The surface that this nanobody covers is mostly loop, with strand and helix contributing at its edges, and it sets a polar, charged stretch beside an oily patch. It belongs to the autoproteolytic subunit of the translesion error-prone DNA polymerase V from Candidatus Pelagibacteraceae, and the sequence shown may be only one domain of it. Everything described here, structures and outcomes alike, is computed, and none of it comes from a laboratory assay.

Target sequence: MKIDEKLPIILQKVCAGFPSPATDYLEDEINLNEELISNKASTFLIRVSGYSMVEDHIYDGDVLIVDKSLDVKHNSVAVLNYQGQLVVKKIVKKNNKFFLISKLGNHNHFIEITEDNETQVWGVVTYVIHKVKK
Starting nanobody sequence: QVQLQESGGGLVQPGGSLRLSCAASGSNVRLIDVGWYRQAPGKQREPVAISFRGETPNYAEPVKGRFTISRDNAQNKVYLQMNSLKPEDTAVYYCWLRGSPFSESSWGQGTQVTVSS

The predicted pose of the binder on its target:
Amino acid sequence: MKIDEKLPIILQKVCAGFPSPATDYLEDEINLNEELISNKASTFLIRVSGYSMVEDHIYDGDVLIVDKSLDVKHNSVAVLNYQGQLVVKKIVKKNNKFFLISKLGNHNHFIEITEDNETQVWGVVTYVIHKVKK
Amino acid sequence: QVQLQESGGGLVQPGGSLRLSCAASGSNVRLIDVGWYRQAPGKQREPVAISFRGETPNYAEPVKGRFTISRDNAQNKVYLQMNSLKPEDTAVYYCWLRGSPFSESSWGQGTQVTVSS
Repeated sequence: MKIDEKLPIILQKVCAGFPSPATDYLEDEINLNEELISNKASTFLIRVSGYSMVEDHIYDGDVLIVDKSLDVKHNSVAVLNYQGQLVVKKIVKKNNKFFLISKLGNHNHFIEITEDNETQVWGVVTYVIHKVKK
Repeated sequence: QVQLQESGGGLVQPGGSLRLSCAASGSNVRLIDVGWYRQAPGKQREPVAISFRGETPNYAEPVKGRFTISRDNAQNKVYLQMNSLKPEDTAVYYCWLRGSPFSESSWGQGTQVTVSS
């Protein structure tokens, strides 16, 4: 997918009770590639399959923008490569250790990132592209 | 502790070539991510060439076809071969190493490249 054109962006915020379409709008232009991609050499698009991240508002069919050059930090959302399948997990840092958050029922389970599994992390998610209307 | 020392920078005429070298200690360049970033005056540091372990190198668009990143596993060095240099390539170039996405990146001190007639 190639988004190379500039598009207008309206500078005024959308507010409740918007009174009239005759209101003048301030606008500018943005290029979505430039807005969404800071480093093309390390950035990839990944399509989500599955439902494990719905509580983080990532849904089946979403497109993730993933930067492989970013370091994992507290609250990063990351893509892991497990046996050729890419999965998305949230990662938290506690006591200088990193943990994957896995949700089972109403409880979070924290799975420690160790030398054995850290190589499964492929890249850090910077944006989620969610189509509101299919 | 990983330590990095860049070398090979300098003043060169447009169209010239330079080879930057990054000597690493405390890490094995064969087994990690390696790259080169640059920072021109008044601009943010930007990646130029990145070789993720086990993958084909990736390049920033302005340098594709002119720059080549490589590793020398025997000497534990990373190189950036810069050909057809332009004034726009003038910047401080930094070597970048990262053991994993969970490790903090290691940066060199930088080496100045100046392209002018």

Residues are numbered sequentially along each chain as shown, not by an antibody numbering scheme. In the modelled starting complex, the nanobody's framework residue P47 rests on target N39. From CDR2, F52 covers target S42, K68 and S69, E55 forms a salt bridge with target K68, and N58 sits against target A41. From CDR3, the side chain of R98 hydrogen-bonds to the backbone of target K68, S69 and L70 and forms a salt bridge with target D71. P101 shares a backbone-to-backbone hydrogen bond with target V72 and lies against target V121. F102 occupies the oily patch, against target V72, I91, F98, I113 and V121, with target E118 alongside. Each design below changes several residues of the best sequence so far, called the parent sequence, so its outcome belongs to the whole set unless another design separates the mutations.

The first design carries R to K at position 53, P to A at 101, F to M at 102 and E to Q at 104. It scores below the parent sequence, which stays as it is. The model no longer places the nanobody on the target with confidence, so there are no new contacts to read, only old ones to consider. Binder P101 lies against target V121, and alanine, being smaller, probably covers less of it. M102 is still oily, so its effect is harder to judge. R53 and E104 make only slight contact, with target T119 and D71 respectively.

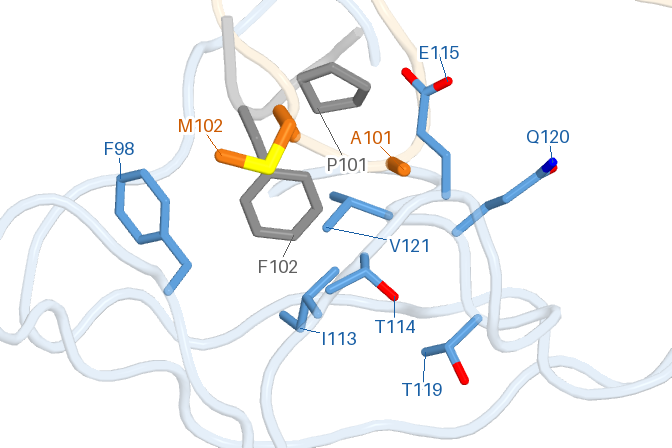
F102M and P101A, with the old side chains gray, the new ones orange and target residues including F98, I113 and V121 blue. The close-ups each come from a single predicted structure, whose polar contacts are dashed; the description keeps to bonds found in a majority of the models.

The second design combines F to L at position 52, R to K at 53, N to S at 58 and R to A at 98. It is expected to be a weaker binder than the parent sequence, which is kept. Again the modelled placement is too uncertain to supply new contacts. What stands to be lost is clearest at R98, which holds the backbone of target K68, S69 and L70 and pairs with target D71. Alanine has neither charge nor hydrogen-bonding groups in its side chain, so it likely gives up all of that. The other three mutations may contribute too.

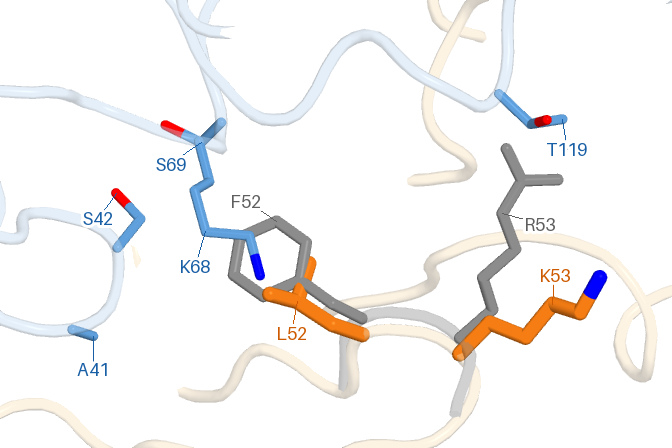
F52L and R53K laid onto the earlier design's pose, near target S42, K68, S69 and T119.

Next come N to D at position 28, F to I at 52 and P to W at 101. This design is less likely to bind than the parent sequence, by the model, and is not carried forward. N28 has no steady contact with the target, while F52 covers target S42, K68 and S69, and P101 meets V72 and V121. Tryptophan is large and oily and could in principle cover more of the target than proline, so the old contacts do not explain the result. With no trustworthy pose for the variant, the cause stays open.

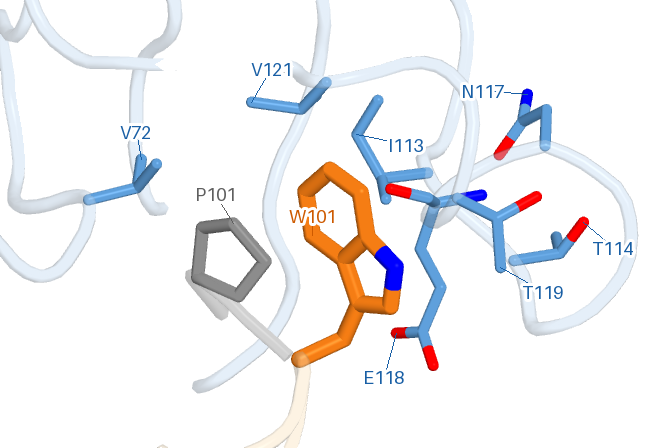
P101W laid onto the earlier design's pose, near target V72, I113, E118 and V121.

The following design again has P to W at position 101, now with N to S at 28, R to P at 53 and T to S at 56. The set is predicted to be deleterious, and the parent sequence stands. Neither N28 nor T56 has a steady target contact, and R53 only grazes target T119. That leaves position 101 as the one substantial contact altered, yet tryptophan has not been tried alone, so it cannot be blamed. The contacts give no firm reason.

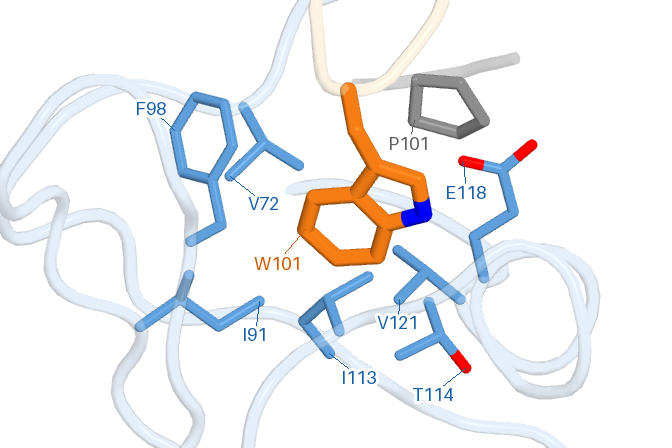
P101W laid onto the earlier design's pose, near target V72, I91, F98 and V121.

The fifth design changes W to Y at position 96, R to E at 98, P to L at 101 and S to Y at 103. It scores below the parent sequence, which remains in place. The striking change is at 98, where a positive side chain facing target D71 becomes a negative one. Like charges repel, so the old salt bridge probably turns into a clash of charge. W96 and S103 touch the target only lightly, at S69 and D71, and L101 remains oily. The model offers no dependable pose in which to check any of this.

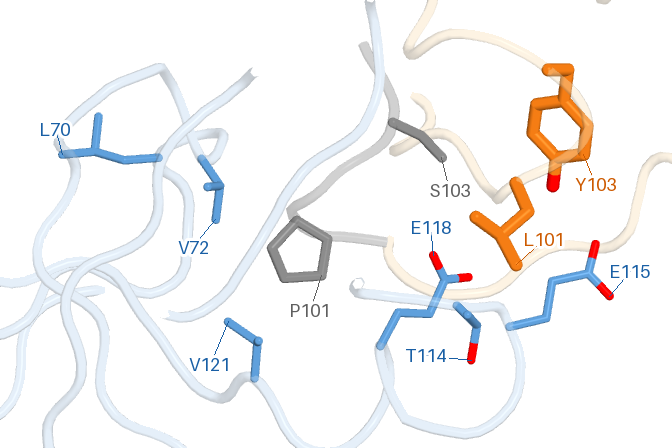
P101L and S103Y laid onto the earlier design's pose, near target L70, V72, E118 and V121.

Another design takes milder steps: I to V at position 50, E to V at 104 and S to A at 105. It is expected to be a weaker binder than the parent sequence, so none of the three is kept. All these residues sit at the margin of the interface, I50 near target S42 and S69, E104 and S105 near target D71. Removing a negative charge beside the acidic D71 might even have been expected to help. The contacts do not account for the drop, and the variant's own placement is too uncertain to add anything.

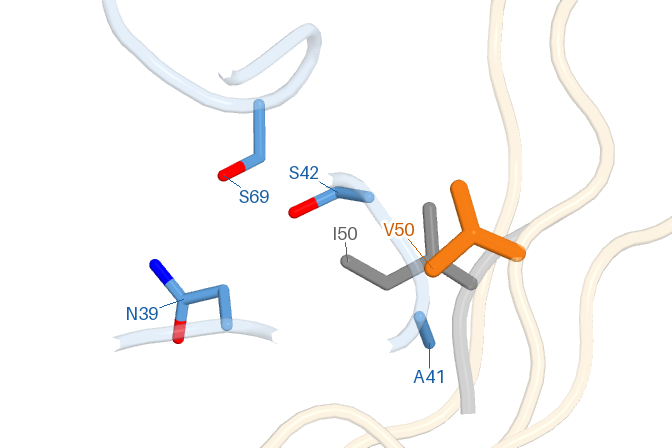
I50V, near target N39, A41, S42 and S69.

In the seventh design, F becomes Q at position 52, R becomes Q at 53, E becomes W at 55 and E becomes K at 104. Together these mutations are expected to hurt, and the parent sequence is unchanged. E55 makes a salt bridge with target K68. Tryptophan carries no charge, so that pairing must go, which is a likely part of the loss. Q52 also swaps an oily ring for a polar chain over target S42, K68 and S69. The two effects cannot be separated here.

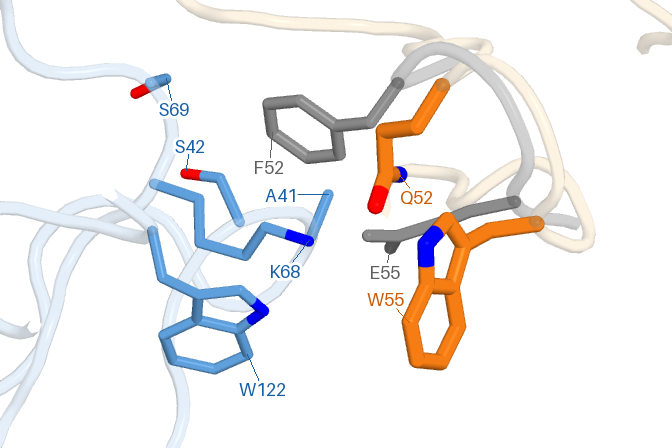
F52Q and E55W laid onto the earlier design's pose, near target S42, K68, S69 and W122.

The eighth design has Y to E at position 59, S to V at 100, P to F at 101 and F to D at 102. By the model it is less likely to bind than the parent sequence, which is retained. F102 sits among target V72, I91, F98, I113 and V121, nearly all oily. Aspartate is small and charged, a poor match for such surroundings, and this probably counts against the design. Y59 and S100 have only light contacts, with target A41 and E118.

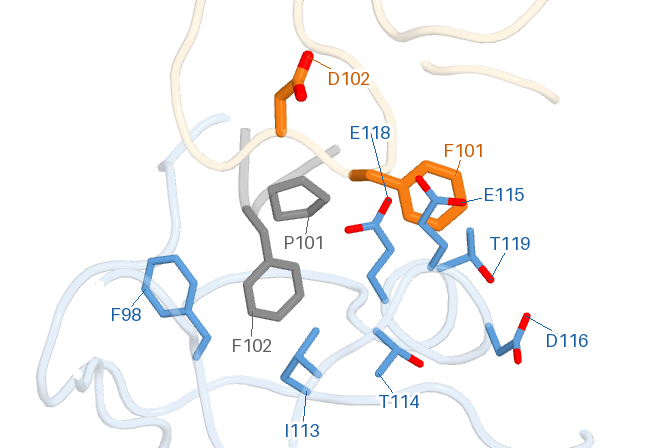
F102D and P101F laid onto the earlier design's pose, near target F98, I113, E115 and E118.

The ninth design brings Y to L at position 59, G to V at 99 and F to I at 102. It scores above the parent sequence and replaces it, so L59, V99 and I102 are carried forward. This time the pose can be read. I102 keeps target V72, F98 and I113, gives up I91, E118 and V121, and now meets E115. The unchanged S100 also lies against target E115. L59 still touches target A41 only lightly, and V99 has no steady contact. Isoleucine stays oily, which suits the patch, but the contacts do not show where the improvement comes from.

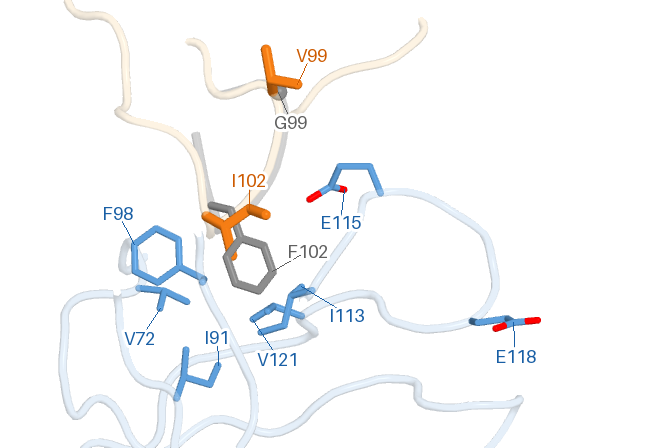
F102I and G99V, near target V72, I91, F98, I113 and E115.

On this new parent sequence, the next design places R to K at position 98, S to D at 100 and S to T at 103. It scores far below the parent sequence, which holds its place. S100 had been resting against target E115, and aspartate puts a negative charge near that negative residue, so repulsion is a plausible cause. K98 keeps the positive charge that faced target D71, while S103 was only lightly in contact with D71. No reliable pose emerges to apportion the damage.

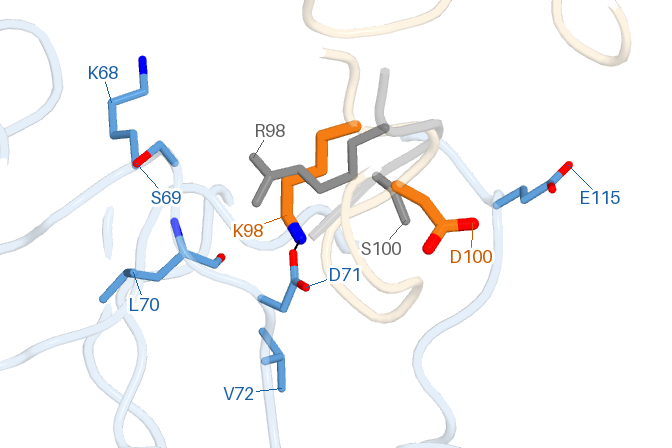
R98K and S100D, near target K68, S69, D71 and E115.

R to K at position 98 returns in the following design, beside F to L at 52 and E to D at 55. The combination is expected to be a much weaker binder than the parent sequence, and nothing is carried over. Both charged positions keep their sign, since lysine is positive like arginine and aspartate negative like glutamate. Charge alone therefore does not explain the fall. Arginine offers more hydrogen-bonding groups than lysine, and R98 was using several target backbone contacts, at K68, S69 and L70, so lysine may hold them less well.

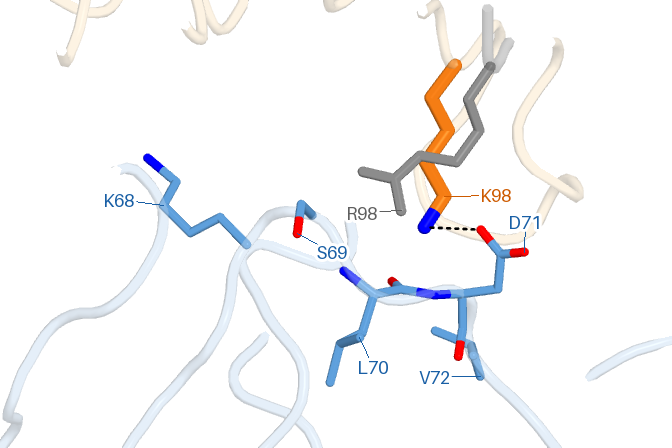
R98K, near target K68, S69, L70, D71 and V72.

The twelfth design makes four mutations: F to I at position 52, N to L at 58, P to W at 101 and I to F at 102. It scores far above the parent sequence and becomes the new one, carrying I52, L58, W101 and F102 along with the earlier L59 and V99. W101 spreads over target K68, V72, V121, W122, G123 and V124, retains the backbone-to-backbone hydrogen bond with V72, and adds a backbone hydrogen bond to E118. F102 recovers its original neighbors, target V72, I91, F98, I113, E118 and V121. L58 moves from target A41 to S42, F44 and K68, and S100 gains a hydrogen bond to target E118. There are costs: I52 now meets only target K68, and R98 loses its salt bridge with D71 and its contacts with S69, keeping its hydrogen bonds to the backbone of K68 and L70. The wider oily cover is a likely source of the predicted gain. W101 also appears in two designs that fell short, so it seems to depend on its companions.

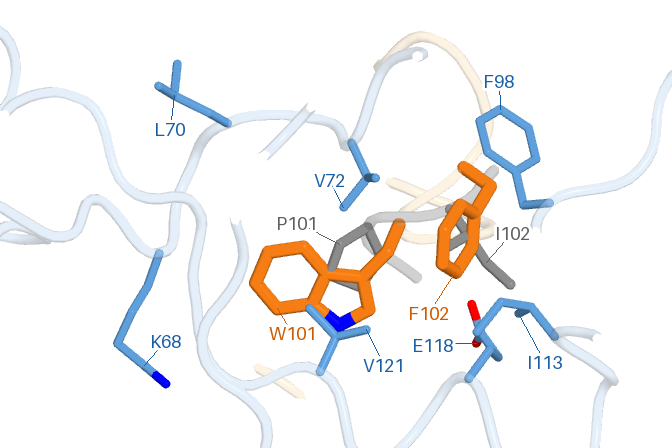
P101W and I102F, near target K68, V72, F98, I113 and V121.

The next design applies L to V at position 59, R to P at 98, S to E at 100 and F to G at 102. It is predicted to be strongly deleterious, and the parent sequence remains. Glycine has no side chain beyond a hydrogen, so the oily contacts that F102 makes with target V72, I91, F98, I113 and V121 would be given up, a probable contributor. P98 also lacks the arginine side chain that holds the target backbone at K68 and L70, and E100 brings a negative charge toward target E118. The design does not say which matters most.

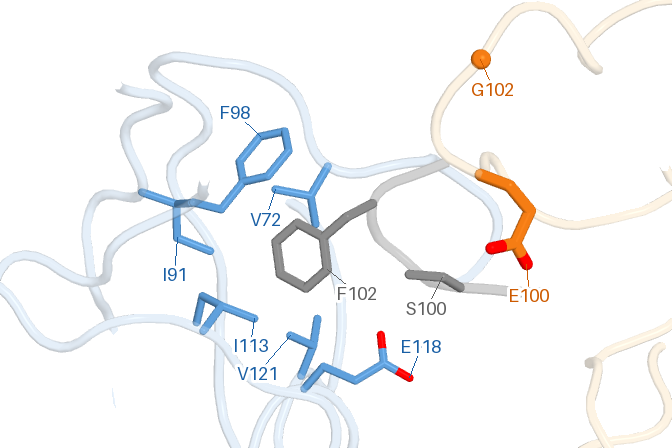
F102G and S100E laid onto the earlier design's pose, near target V72, F98, I113 and E118.

The fourteenth design carries E to R at position 55, L to Y at 59, E to N at 104 and S to V at 105. It scores far below the parent sequence, so all four are dropped. E55 pairs with target K68, and arginine sets positive against positive, which likely turns attraction into repulsion. S105 hydrogen-bonds to target D71 through both its backbone and its side chain, and valine cannot supply the side-chain part. Y59 merely restores the starting residue, at a position that touches target A41 lightly.

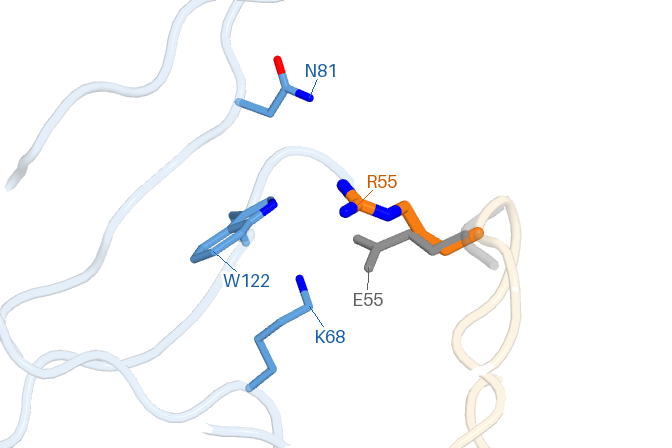
E55R laid onto the earlier design's pose, near target K68, N81 and W122.

Another design tries R to Y at position 53, S to K at 100, S to N at 103 and E to D at 104. By the model it is far less likely to bind than the parent sequence, which stays. S100 hydrogen-bonds to target E118. Lysine has the opposite charge to E118, so charge gives no reason for failure, but it is much larger than serine and may not fit as well. The remaining residues have slight contacts, R53 with target T119, S103 with D71, and E104 with D71 and K73.

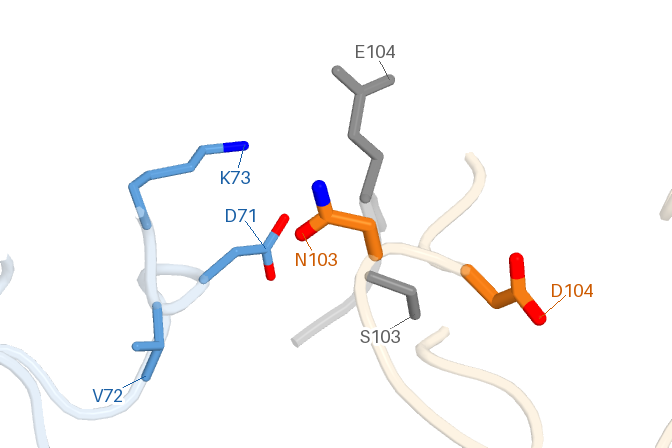
S103N and E104D laid onto the earlier design's pose, near target D71, V72 and K73.

The next set is R to M at position 98, S to R at 100, F to Y at 102 and S to K at 103. It is expected to hurt badly, and the parent sequence is kept. The side chain of R98 hydrogen-bonds to the backbone of target K68 and L70. Methionine is uncharged and oily and cannot replace those bonds well, a reasonable partial explanation. Y102 keeps the aromatic ring but adds a polar group in a mostly oily setting. Its own effect is hidden by the other changes.

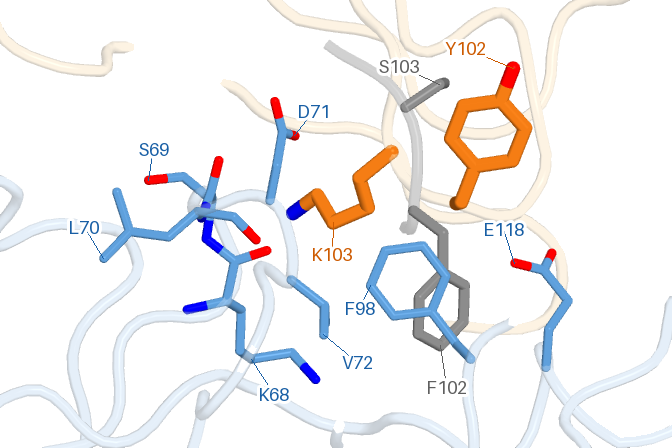
F102Y and S103K laid onto the earlier design's pose, near target K68, D71, V72 and F98.

The seventeenth design exchanges two neighboring aromatics, W to F at position 101 and F to W at 102, and adds S to G at 103 and E to D at 104. It scores far below the parent sequence, which is unchanged. W101 covers a broad strip of the target, from K68 and V72 to V121, W122, G123 and V124, while F102 fills the patch around I91, F98 and I113. Both positions stay aromatic, so size may be what matters, with the smaller ring at 101 covering less and the larger one at 102 fitting poorly.

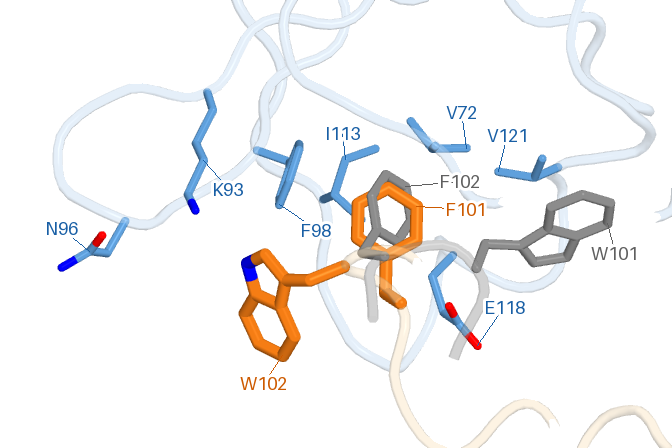
W101F and F102W laid onto the earlier design's pose, near target V72, F98, I113 and V121.

With every design compared, the twelfth is the best. It differs from the start by F to I at position 52, N to L at 58, Y to L at 59, G to V at 99 and P to W at 101, while position 102 has returned to F. It is predicted to be a far stronger binder than the starting nanobody, and its modelled interface is held with moderate confidence.

Final nanobody sequence: QVQLQESGGGLVQPGGSLRLSCAASGSNVRLIDVGWYRQAPGKQREPVAISIRGETPLLAEPVKGRFTISRDNAQNKVYLQMNSLKPEDTAVYYCWLRVSWFSESSWGQGTQVTVSS

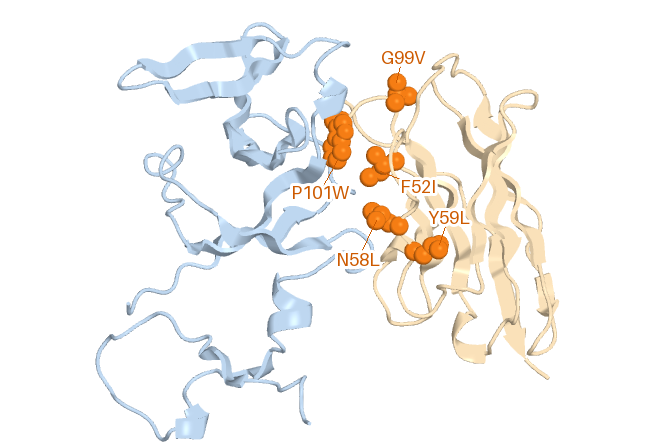
The whole final complex, with the target pale blue, the nanobody pale orange and the side chains that differ from the start shown as orange spheres.

What this target wants, so far as the predictions favor it, is an oily center with well-placed polar contacts around it. Binder position 102 needs an oily side chain for the patch formed by target V72, F98 and I113. Phenylalanine serves in the best design and isoleucine was accepted on the way, while aspartate and glycine appear only in designs that fell. Position 101 favors tryptophan, but only in the company of the other late changes. Leucine at 58 belongs to that same successful set, as does isoleucine at 52, though isoleucine there also appears in a weaker design, so neither has been proved on its own.

Around this center, arginine at 98 is worth keeping for the backbone of target K68 and L70; every design that replaced it, even with lysine, did worse. Glutamate at 55 matches the positive charge of target K68, and no replacement held up. Serine at 100, close to target E118, is best left small, and serine at 105 keeps its hydrogen bonds to target D71. The things to avoid are charge in the oily patch, a negative side chain at 98 facing D71 and a positive one at 55 facing K68. Because mutations always came in groups, these are preferences to test one at a time, not settled rules.